# Fitting a helical minibinder to a DUF6935 domain

A phenylalanine on a loop, with a lysine and two prolines close by, marks one side of this site on the target, a DUF6935 domain-containing protein. On the other side lies a helix bearing tyrosine, leucine and histidine, and between them runs a stretch of small residues.

Target sequence, possibly one domain of the protein: MNLSEFKKLWDKLGTTEEGAIKCYIIGAIEYVNGNDDGEKMCAMTIPKNYLNKKGLLGPSEKYLLTHMKEQPDTPKSYLGGTPENDYAYSYDNDLVVLENKSQRGEKSSKLFIQSGGKDFPTPVRLRKNKHGYWKLFSTGSIATGVKETEDDDF

Starting minibinder, 83 residues: MIDLDEFNEKLFKLAEKLYRQGKISGKDFQLFIEFAEFVKEDGDIETAKPQAKKYFKEEYGDVSDEEARKFFKAFIEFVKEFQ

The predicted pose of the binder on its target:
Amino acid sequence: MNLSEFKKLWDKLGTTEEGAIKCYIIGAIEYVNGNDDGEKMCAMTIPKNYLNKKGLLGPSEKYLLTHMKEQPDTPKSYLGGTPENDYAYSYDNDLVVLENKSQRGEKSSKLFIQSGGKDFPTPVRLRKNKHGYWKLFSTGSIATGVKETEDDDF
Amino acid sequence: MIDLDEFNEKLFKLAEKLYRQGKISGKDFQLFIEFAEFVKEDGDIETAKPQAKKYFKEEYGDVSDEEARKFFKAFIEFVKEFQ
């Protein structure tokens, strides 16, 4: 996926909490699959004031992506990947949102999503900007907890 | 603001280190990361020390006292290493 295709996807999906989270996960999957534009895709989904002067990820957000590249099954686990299917994923899959744990407000939400590789849900905090896009204020939990790999734990 | 982002990068690395050492669980690791991101959103490192236990009890409600103590201990170790 190139940036132009991703922008169209973001314009469509970024108007909902789960759509914004899915876009971040797609950017992370592109990054771990070797697409350098994956960082810019993730950067569209987070608040502008978290970005550096070049409009790219700051150290903490960049650390999360480089860490996921060492364990590339982690982002795939949200779009159909499990240990049983070798973390086979599809961008056509929807996130599994645990609605009974999630809190949705008009401009601020906390969703819990299910990973195919974790035994506990993943929380994501979001706020809606003035243009109607949901931005992820927390992304670190997405990068944690896939214990089925043979790589080093984090 | 750059300081808070560098603070969070170091906090993420510390949380990973504690997790690899078996000192915190995968759930504790996730809570540690989420607290760090709350501190970044709030913008105040010095208030983070006394709020760690309170924040996670209020947000999760079902976090056990043992889990809260492990997180609080890990946060104290982070503060020592950051200094």

The binder's first helix lies against target Ser60, Tyr63, Leu64 and His67. Its second crosses target Gly140 and reaches the loop phenylalanine, Phe120. All structures and outcomes here are computed, with nothing measured in a lab. Each design is compared with the template, the best design so far, which is initially the starting sequence. Substitutions always refer to the binder.

## Polar contacts along the first two helices

E16S leaves predicted affinity about where it was. Binder Glu16, in the first helix, hydrogen-bonds to target Tyr63 and rests against His67, whereas the shorter serine only grazes that histidine. The hydrogen bond appears dispensable, but with no gain the template stays as it is.

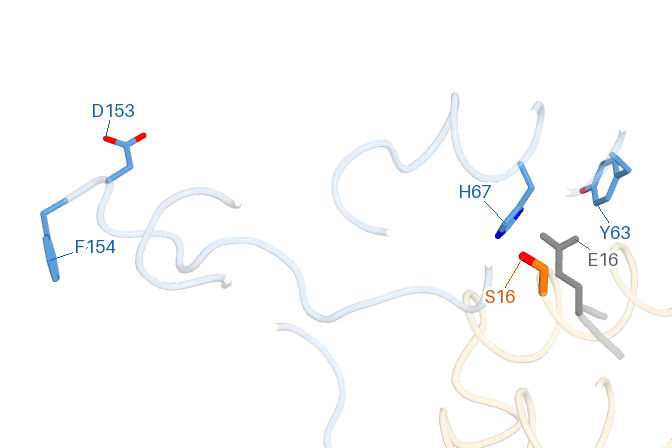
E16S beside target Tyr63 and His67, with the old side chain gray, the new one orange and target residues blue. In every panel, a dashed line is a polar contact in that particular model; some don't hold up in repeat predictions, and the text doesn't count them.

With E16F + Q30F + K40F, the modelled interaction gets much weaker. In the template, binder Gln30 hydrogen-bonds to target Lys118 and the Pro121 backbone, binder Lys40 to target Ser60, and binder Glu16 to target Tyr63. Phenylalanine side chains can make none of these bonds. The design has no reliable placement, so lost bonds cannot be told apart from excess bulk.

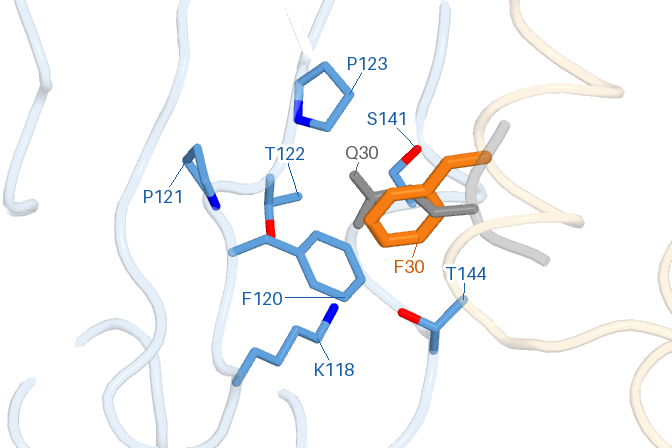
Q30F among target Lys118, Phe120, Pro121 and Ser141.

Y19Q + E37L + K40M also comes out far behind in the prediction. Binder Tyr19 has no stable contact, but binder Glu37 hydrogen-bonds to the backbone of target Thr139 and Gly140. Carboxylates suit such spots at the start of a helix, where backbone amides often lack partners. Losing these bonds and that of binder Lys40 is a plausible cost, though the new arrangement is uncertain.

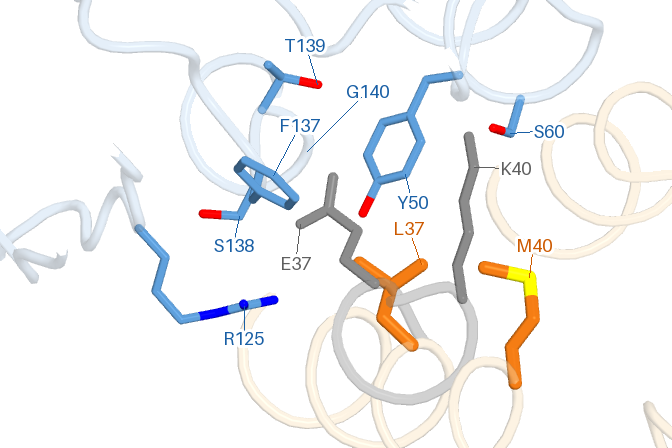
E37L + K40M laid onto the template's pose, near target Tyr50, Ser60, Thr139 and Gly140.

Computed binding goes down with E9L + Q30N. Binder Glu9 lies against target Pro59, Ser60 and Tyr63, and leucine removes its charge. Asparagine keeps the amide of binder Gln30 but is one carbon shorter, so it may fall short of the target loop. The model cannot place this design with confidence, and either change could be responsible.

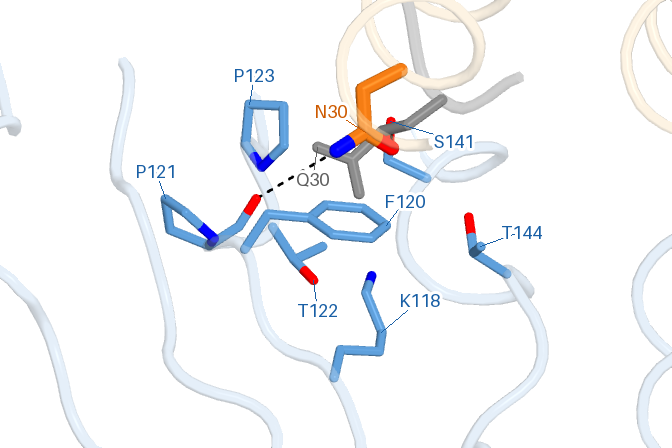
Q30N facing target Lys118, Phe120 and Pro121.

The design Y19F + E34A + D44S is less likely to bind, by the model. Of the binder residues replaced, only Glu34 steadily touches the target, at Pro123. Alanine would offer less surface there, while the other substitutions might affect the binder's own fold. No dependable structure settles the matter.

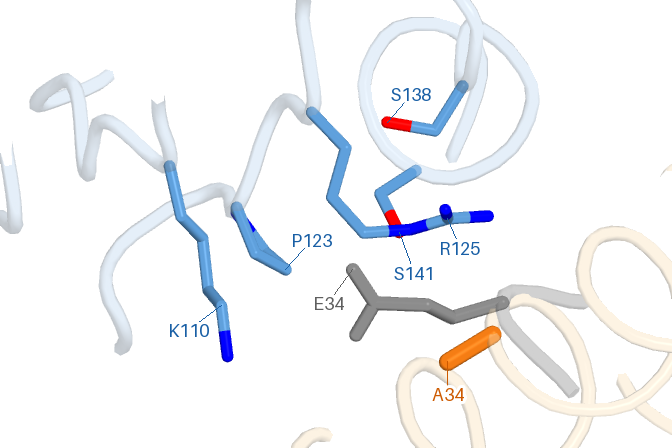
E34A near target Lys110, Pro123 and Arg125.

## The rim beside target Phe120 and His67

N8L + G26D + Y60L makes no real difference to computed binding. Binder position 8 only brushes target Ser60 with either side chain, and binder position 60 has no lasting contact. In the second helix, the new Asp26 leans on target Phe120, which glycine hardly reached. Binder Lys40 also gains a salt bridge to target Glu61, yet these additions bring no predicted benefit.

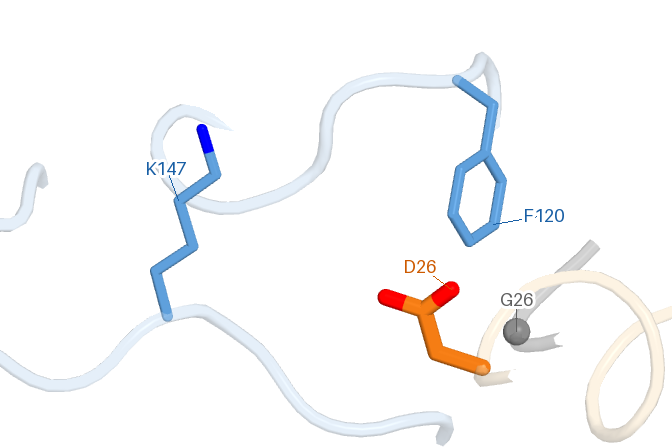
G26D beside target Phe120 and Lys147.

Y19T + G26A likewise comes out level in the prediction. Binder Ala26 sets its methyl group against target Phe120, and binder position 19 still has no steady partner. Simply touching the ring from here seems insufficient, and neither substitution is kept.

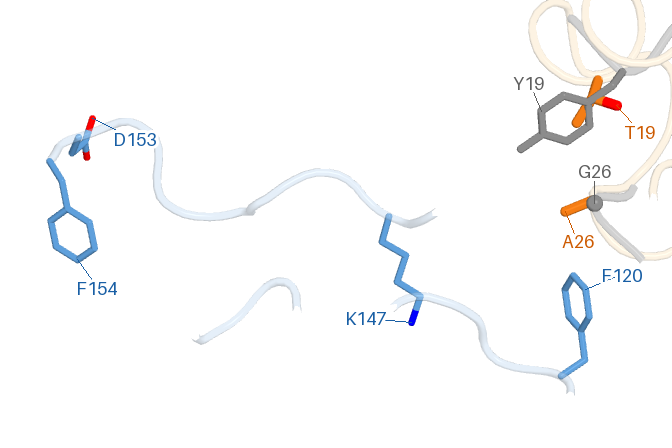
Y19T + G26A with target Phe120, Lys147, Asp153 and Phe154.

Predicted affinity falls with E16Q + R20Q, which neutralizes two charges one turn apart on the first helix. Binder Glu16 contacts target Tyr63 and His67 but has already tolerated serine, and binder Arg20 has no stable target contact in this template. The contacts do not explain the loss, and the new binding geometry is unresolved.

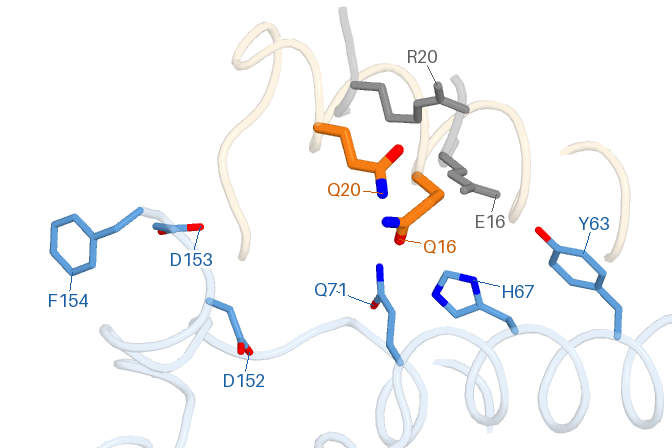
E16Q + R20Q near target Tyr63, His67 and Gln71.

## The central face and its charged border

F12M + K40E + E59K makes the modelled interaction far weaker. Binder Phe12 sits against target Ser60, Tyr63 and Leu64, and methionine trades its flat ring for a flexible chain. The charge reversals could put binder Glu40 near target Glu61 and turn binder Glu59's salt bridge with target Lys110 into repulsion. Without a trustworthy pose, each is only a candidate cause.

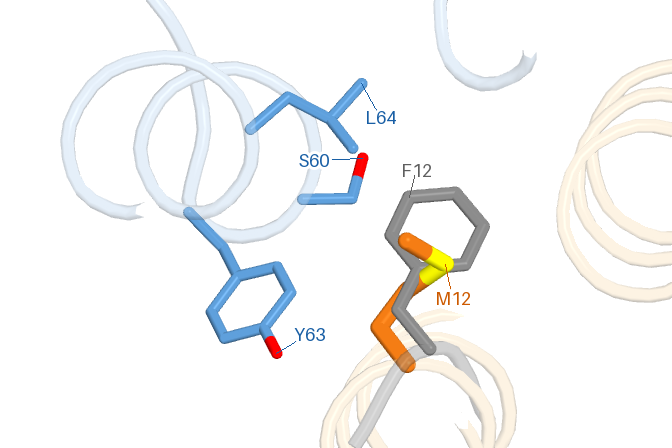
F12M laid onto the template's pose, against target Ser60, Tyr63 and Leu64.

E9Q + E34Q + E41P comes out behind in the prediction, with no well-defined placement. All three remove negative charge from the binder's contact face. Binder Glu41 forms salt bridges with target Arg125 and Arg127, which proline cannot do, and proline may also distort the second helix. Its effect is not separated from that of the glutamines.

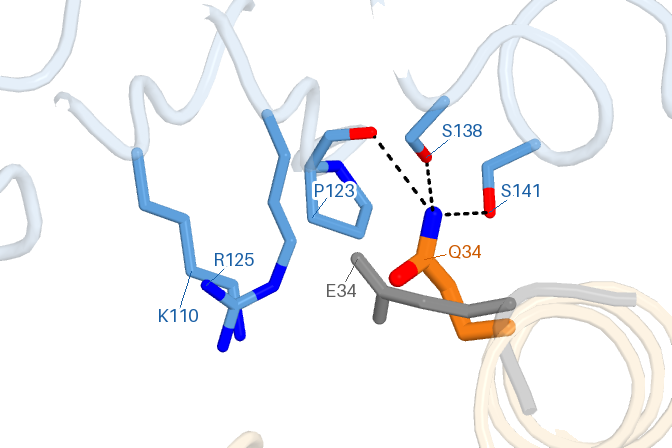
E34Q beside target Lys110, Pro123 and Arg125.

For F29Q + E37K + F38W, computed binding drops sharply. Binder Phe29 rests on target Thr144, and binder Phe38 just reaches target Arg125. Their replacements are more polar and bulkier, respectively. Lysine at binder position 37 cannot accept hydrogen bonds from the target backbone, a shortcoming shared with the earlier leucine. That pattern is only suggestive, since neither design is reliably placed or isolates the position.

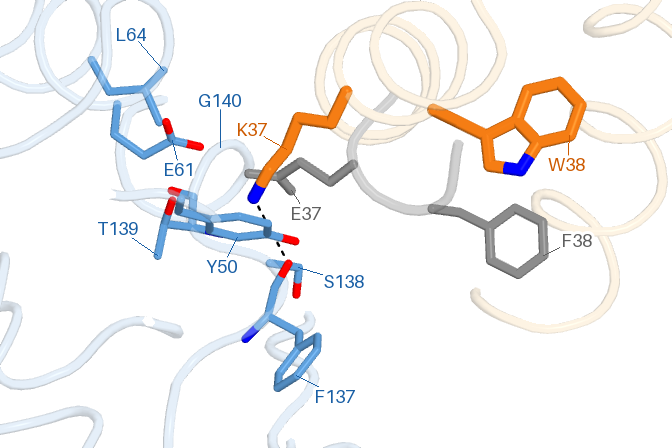
E37K + F38W near target Glu61, Ser138, Thr139 and Gly140.

With N8F, predicted affinity rises. Binder Asn8 scarcely meets target Ser60, whereas phenylalanine reaches from the first helix to cover both Ser60 and Leu64. One turn away, binder Phe12 gains contact with target His67, Ala143 and Thr144, although binder Asp5 loses some contact around target Ser60. Leucine at position 8 made little contact in an earlier combination, so the ring's size and shape probably matter. This design becomes the template.

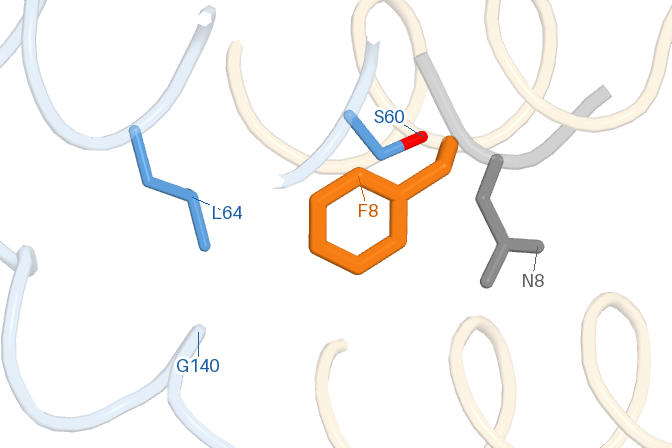
N8F with target Ser60, Leu64 and Gly140.

## The second helix and the target's Phe120 loop

G26Q + F29L + I33V leaves the modelled interaction essentially unchanged. Binder Gln26 hydrogen-bonds to the backbone of target Gly117, Asp119 and Gly145. The smaller binder residues Leu29 and Val33 preserve contact with target Thr144 and Gly140. Losses elsewhere, including binder Gln30's bond to target Ser141, may offset the gains. The set is not carried forward.

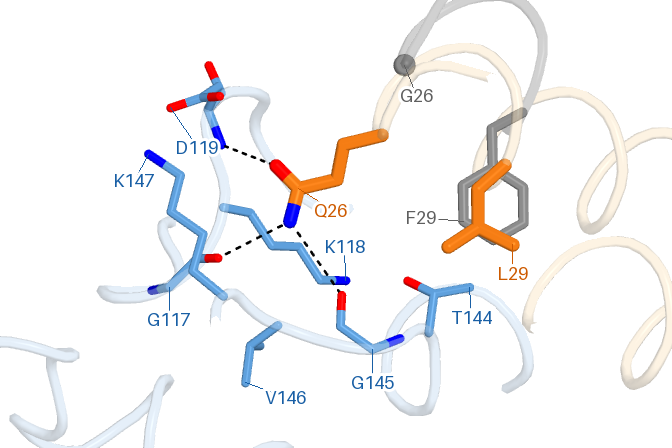
G26Q + F29L near target Gly117, Asp119, Thr144 and Gly145.

G26Q + Q30Y comes out ahead in the prediction, and both join the template. Binder Gln30 touched target Phe120 and Pro123 and bonded to Ser141. Tyrosine spreads along target Phe120, Pro121, Thr122, Pro123 and Ser141, hydrogen-bonding to Thr122 and the Phe120 backbone. A ring with a polar tip seems well suited to this partly nonpolar surface. Binder Gln26 now lies against target Phe120 too, so the credit may be shared.

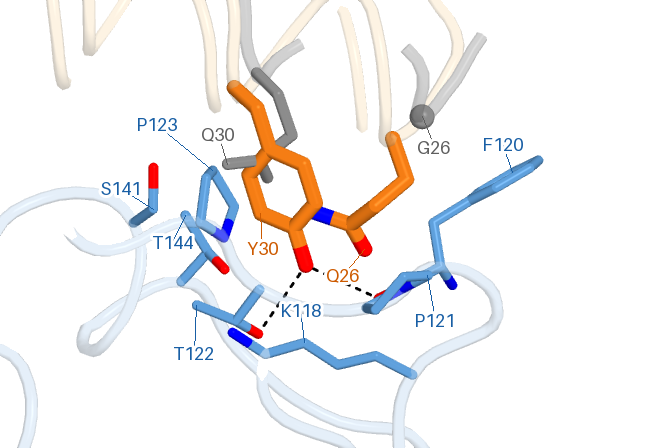
G26Q + Q30Y along target Phe120, Pro121, Thr122 and Pro123.

## The target's Tyr63 helix, Thr144 and flanking strands

The design F12P + F38M is far less likely to bind, by the model. Binder Phe12 nestles among target Tyr63, Leu64, His67 and Thr144, and proline both removes that ring and tends to break helices. This is the likelier cause, but binder Phe38, now against target Arg125, changes too, and no convincing pose emerges.

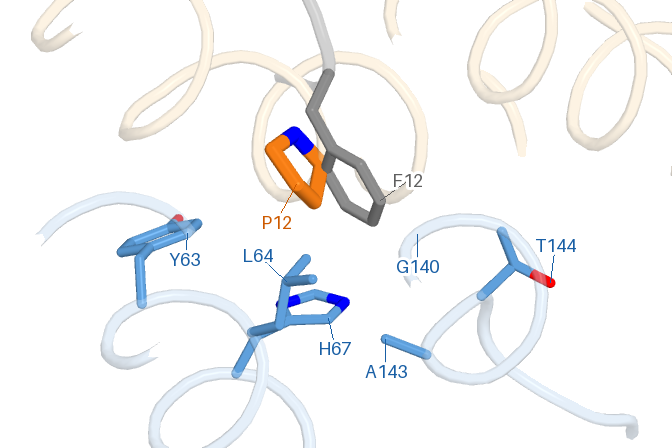
F12P among target Tyr63, Leu64, His67 and Thr144.

Computed binding goes up with E9I + I33V + E59T. Binder Glu9 touched only target Tyr63, while isoleucine offers that ring a nonpolar neighbor and also reaches target Ser60. Binder Val33 keeps isoleucine's contact with target Gly140 but gives up Ser141. In the third helix, where Glu59 no longer had a steady partner, binder Thr59 hydrogen-bonds to target Lys110 and touches Phe112. All three are retained, their separate contributions unknown.

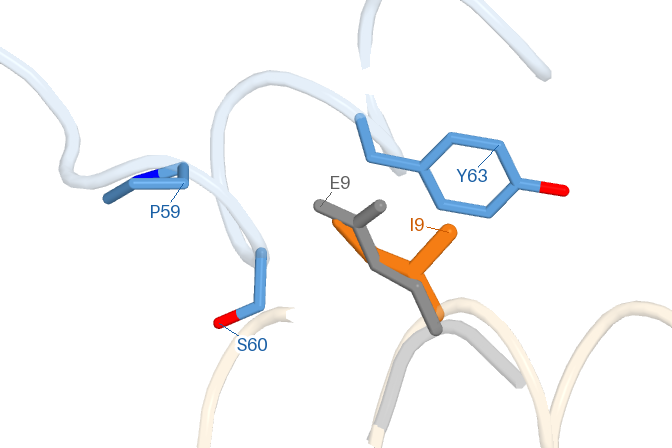
E9I beside target Pro59, Ser60 and Tyr63.

The modelled interaction gets stronger with F29L + Q51T + S64T, which becomes the template. Binder Leu29 meets target Thr144 as phenylalanine did, and binder positions 51 and 64 have no stable target contact before or after. Binder Phe12 now reaches target Gly140 and binder Glu16 bonds to the target Gly145 backbone, while binder Gln26 and Thr59 lose hydrogen bonds. Subtle repacking is possible, but the contacts give no clear explanation.

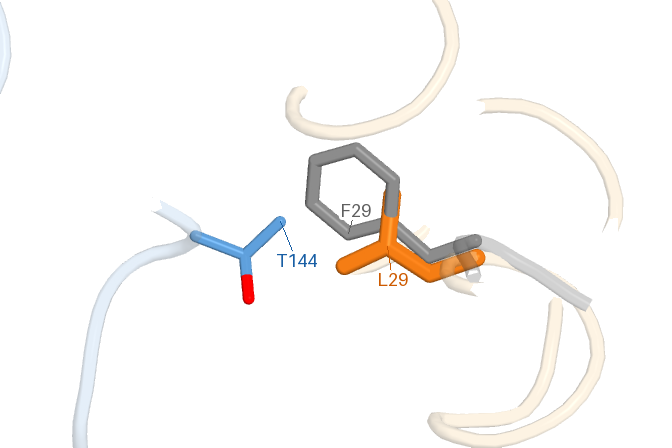
F29L against target Thr144.

With F12L + R20A + Y30K, predicted affinity falls steeply. Of Phe12's broad footprint, binder Leu12 retains only target Tyr63. Alanine removes the hydrogen bond that binder Arg20 now makes to target Gln71. Binder Lys30 still touches target Phe120 but loses tyrosine's hydrogen bonds and brings a positive charge near target Lys118. Both sides of the interface change at once, so no single substitution can be blamed.

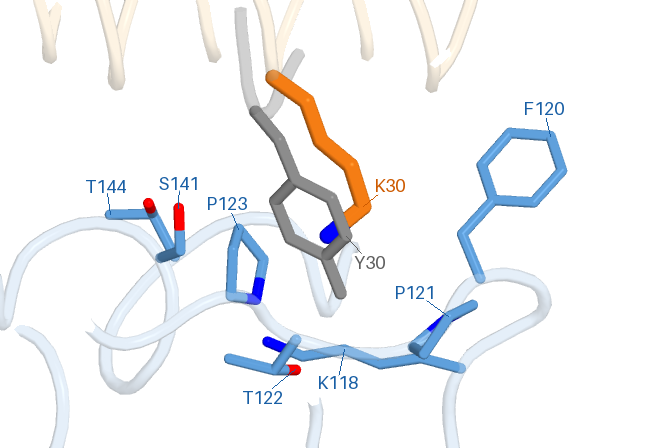
Y30K near target Lys118, Phe120 and Thr122.

## The interface as a whole

The best design carries N8F + E9I + G26Q + F29L + Q30Y + I33V + Q51T + E59T + S64T. It comes out far ahead of the start in the prediction, and its interface is modelled with confidence.

Final sequence: MIDLDEFFIKLFKLAEKLYRQGKISQKDLYLFVEFAEFVKEDGDIETAKPTAKKYFKETYGDVTDEEARKFFKAFIEFVKEFQ

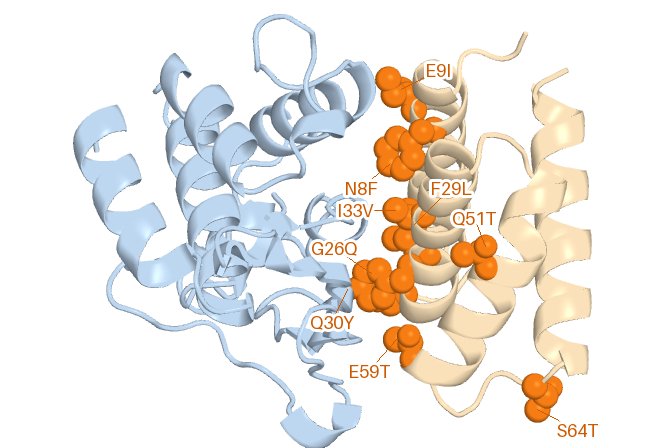
The final complex, with the target pale blue, the binder pale orange and side chains that differ from the start as orange spheres.

The predictions favor a nonpolar first-helix face against target Tyr63 and Leu64, with phenylalanines at binder positions 8 and 12 and isoleucine at 9. Only Phe8 has its benefit shown by a lone substitution. At the target's Phe120 loop, the favored designs use binder Tyr30 for both packing and hydrogen bonding, with Gln26 alongside. Modest aliphatic side chains at binder positions 29 and 33 suffice over target Thr144 and Gly140.

Around this core, the favored designs keep binder Glu37 on the target backbone at Thr139 and Gly140, binder Lys40 at target Ser60, and binder Glu41 paired with target Arg125. Extra rim contacts do not necessarily raise predicted affinity. Although the evidence comes from combined substitutions, the predictions argue against proline in the contacting helices, loss of the ring at binder position 12, lysine near target Lys118, and nonpolar or charge-reversed replacements at binder positions 37 and 40.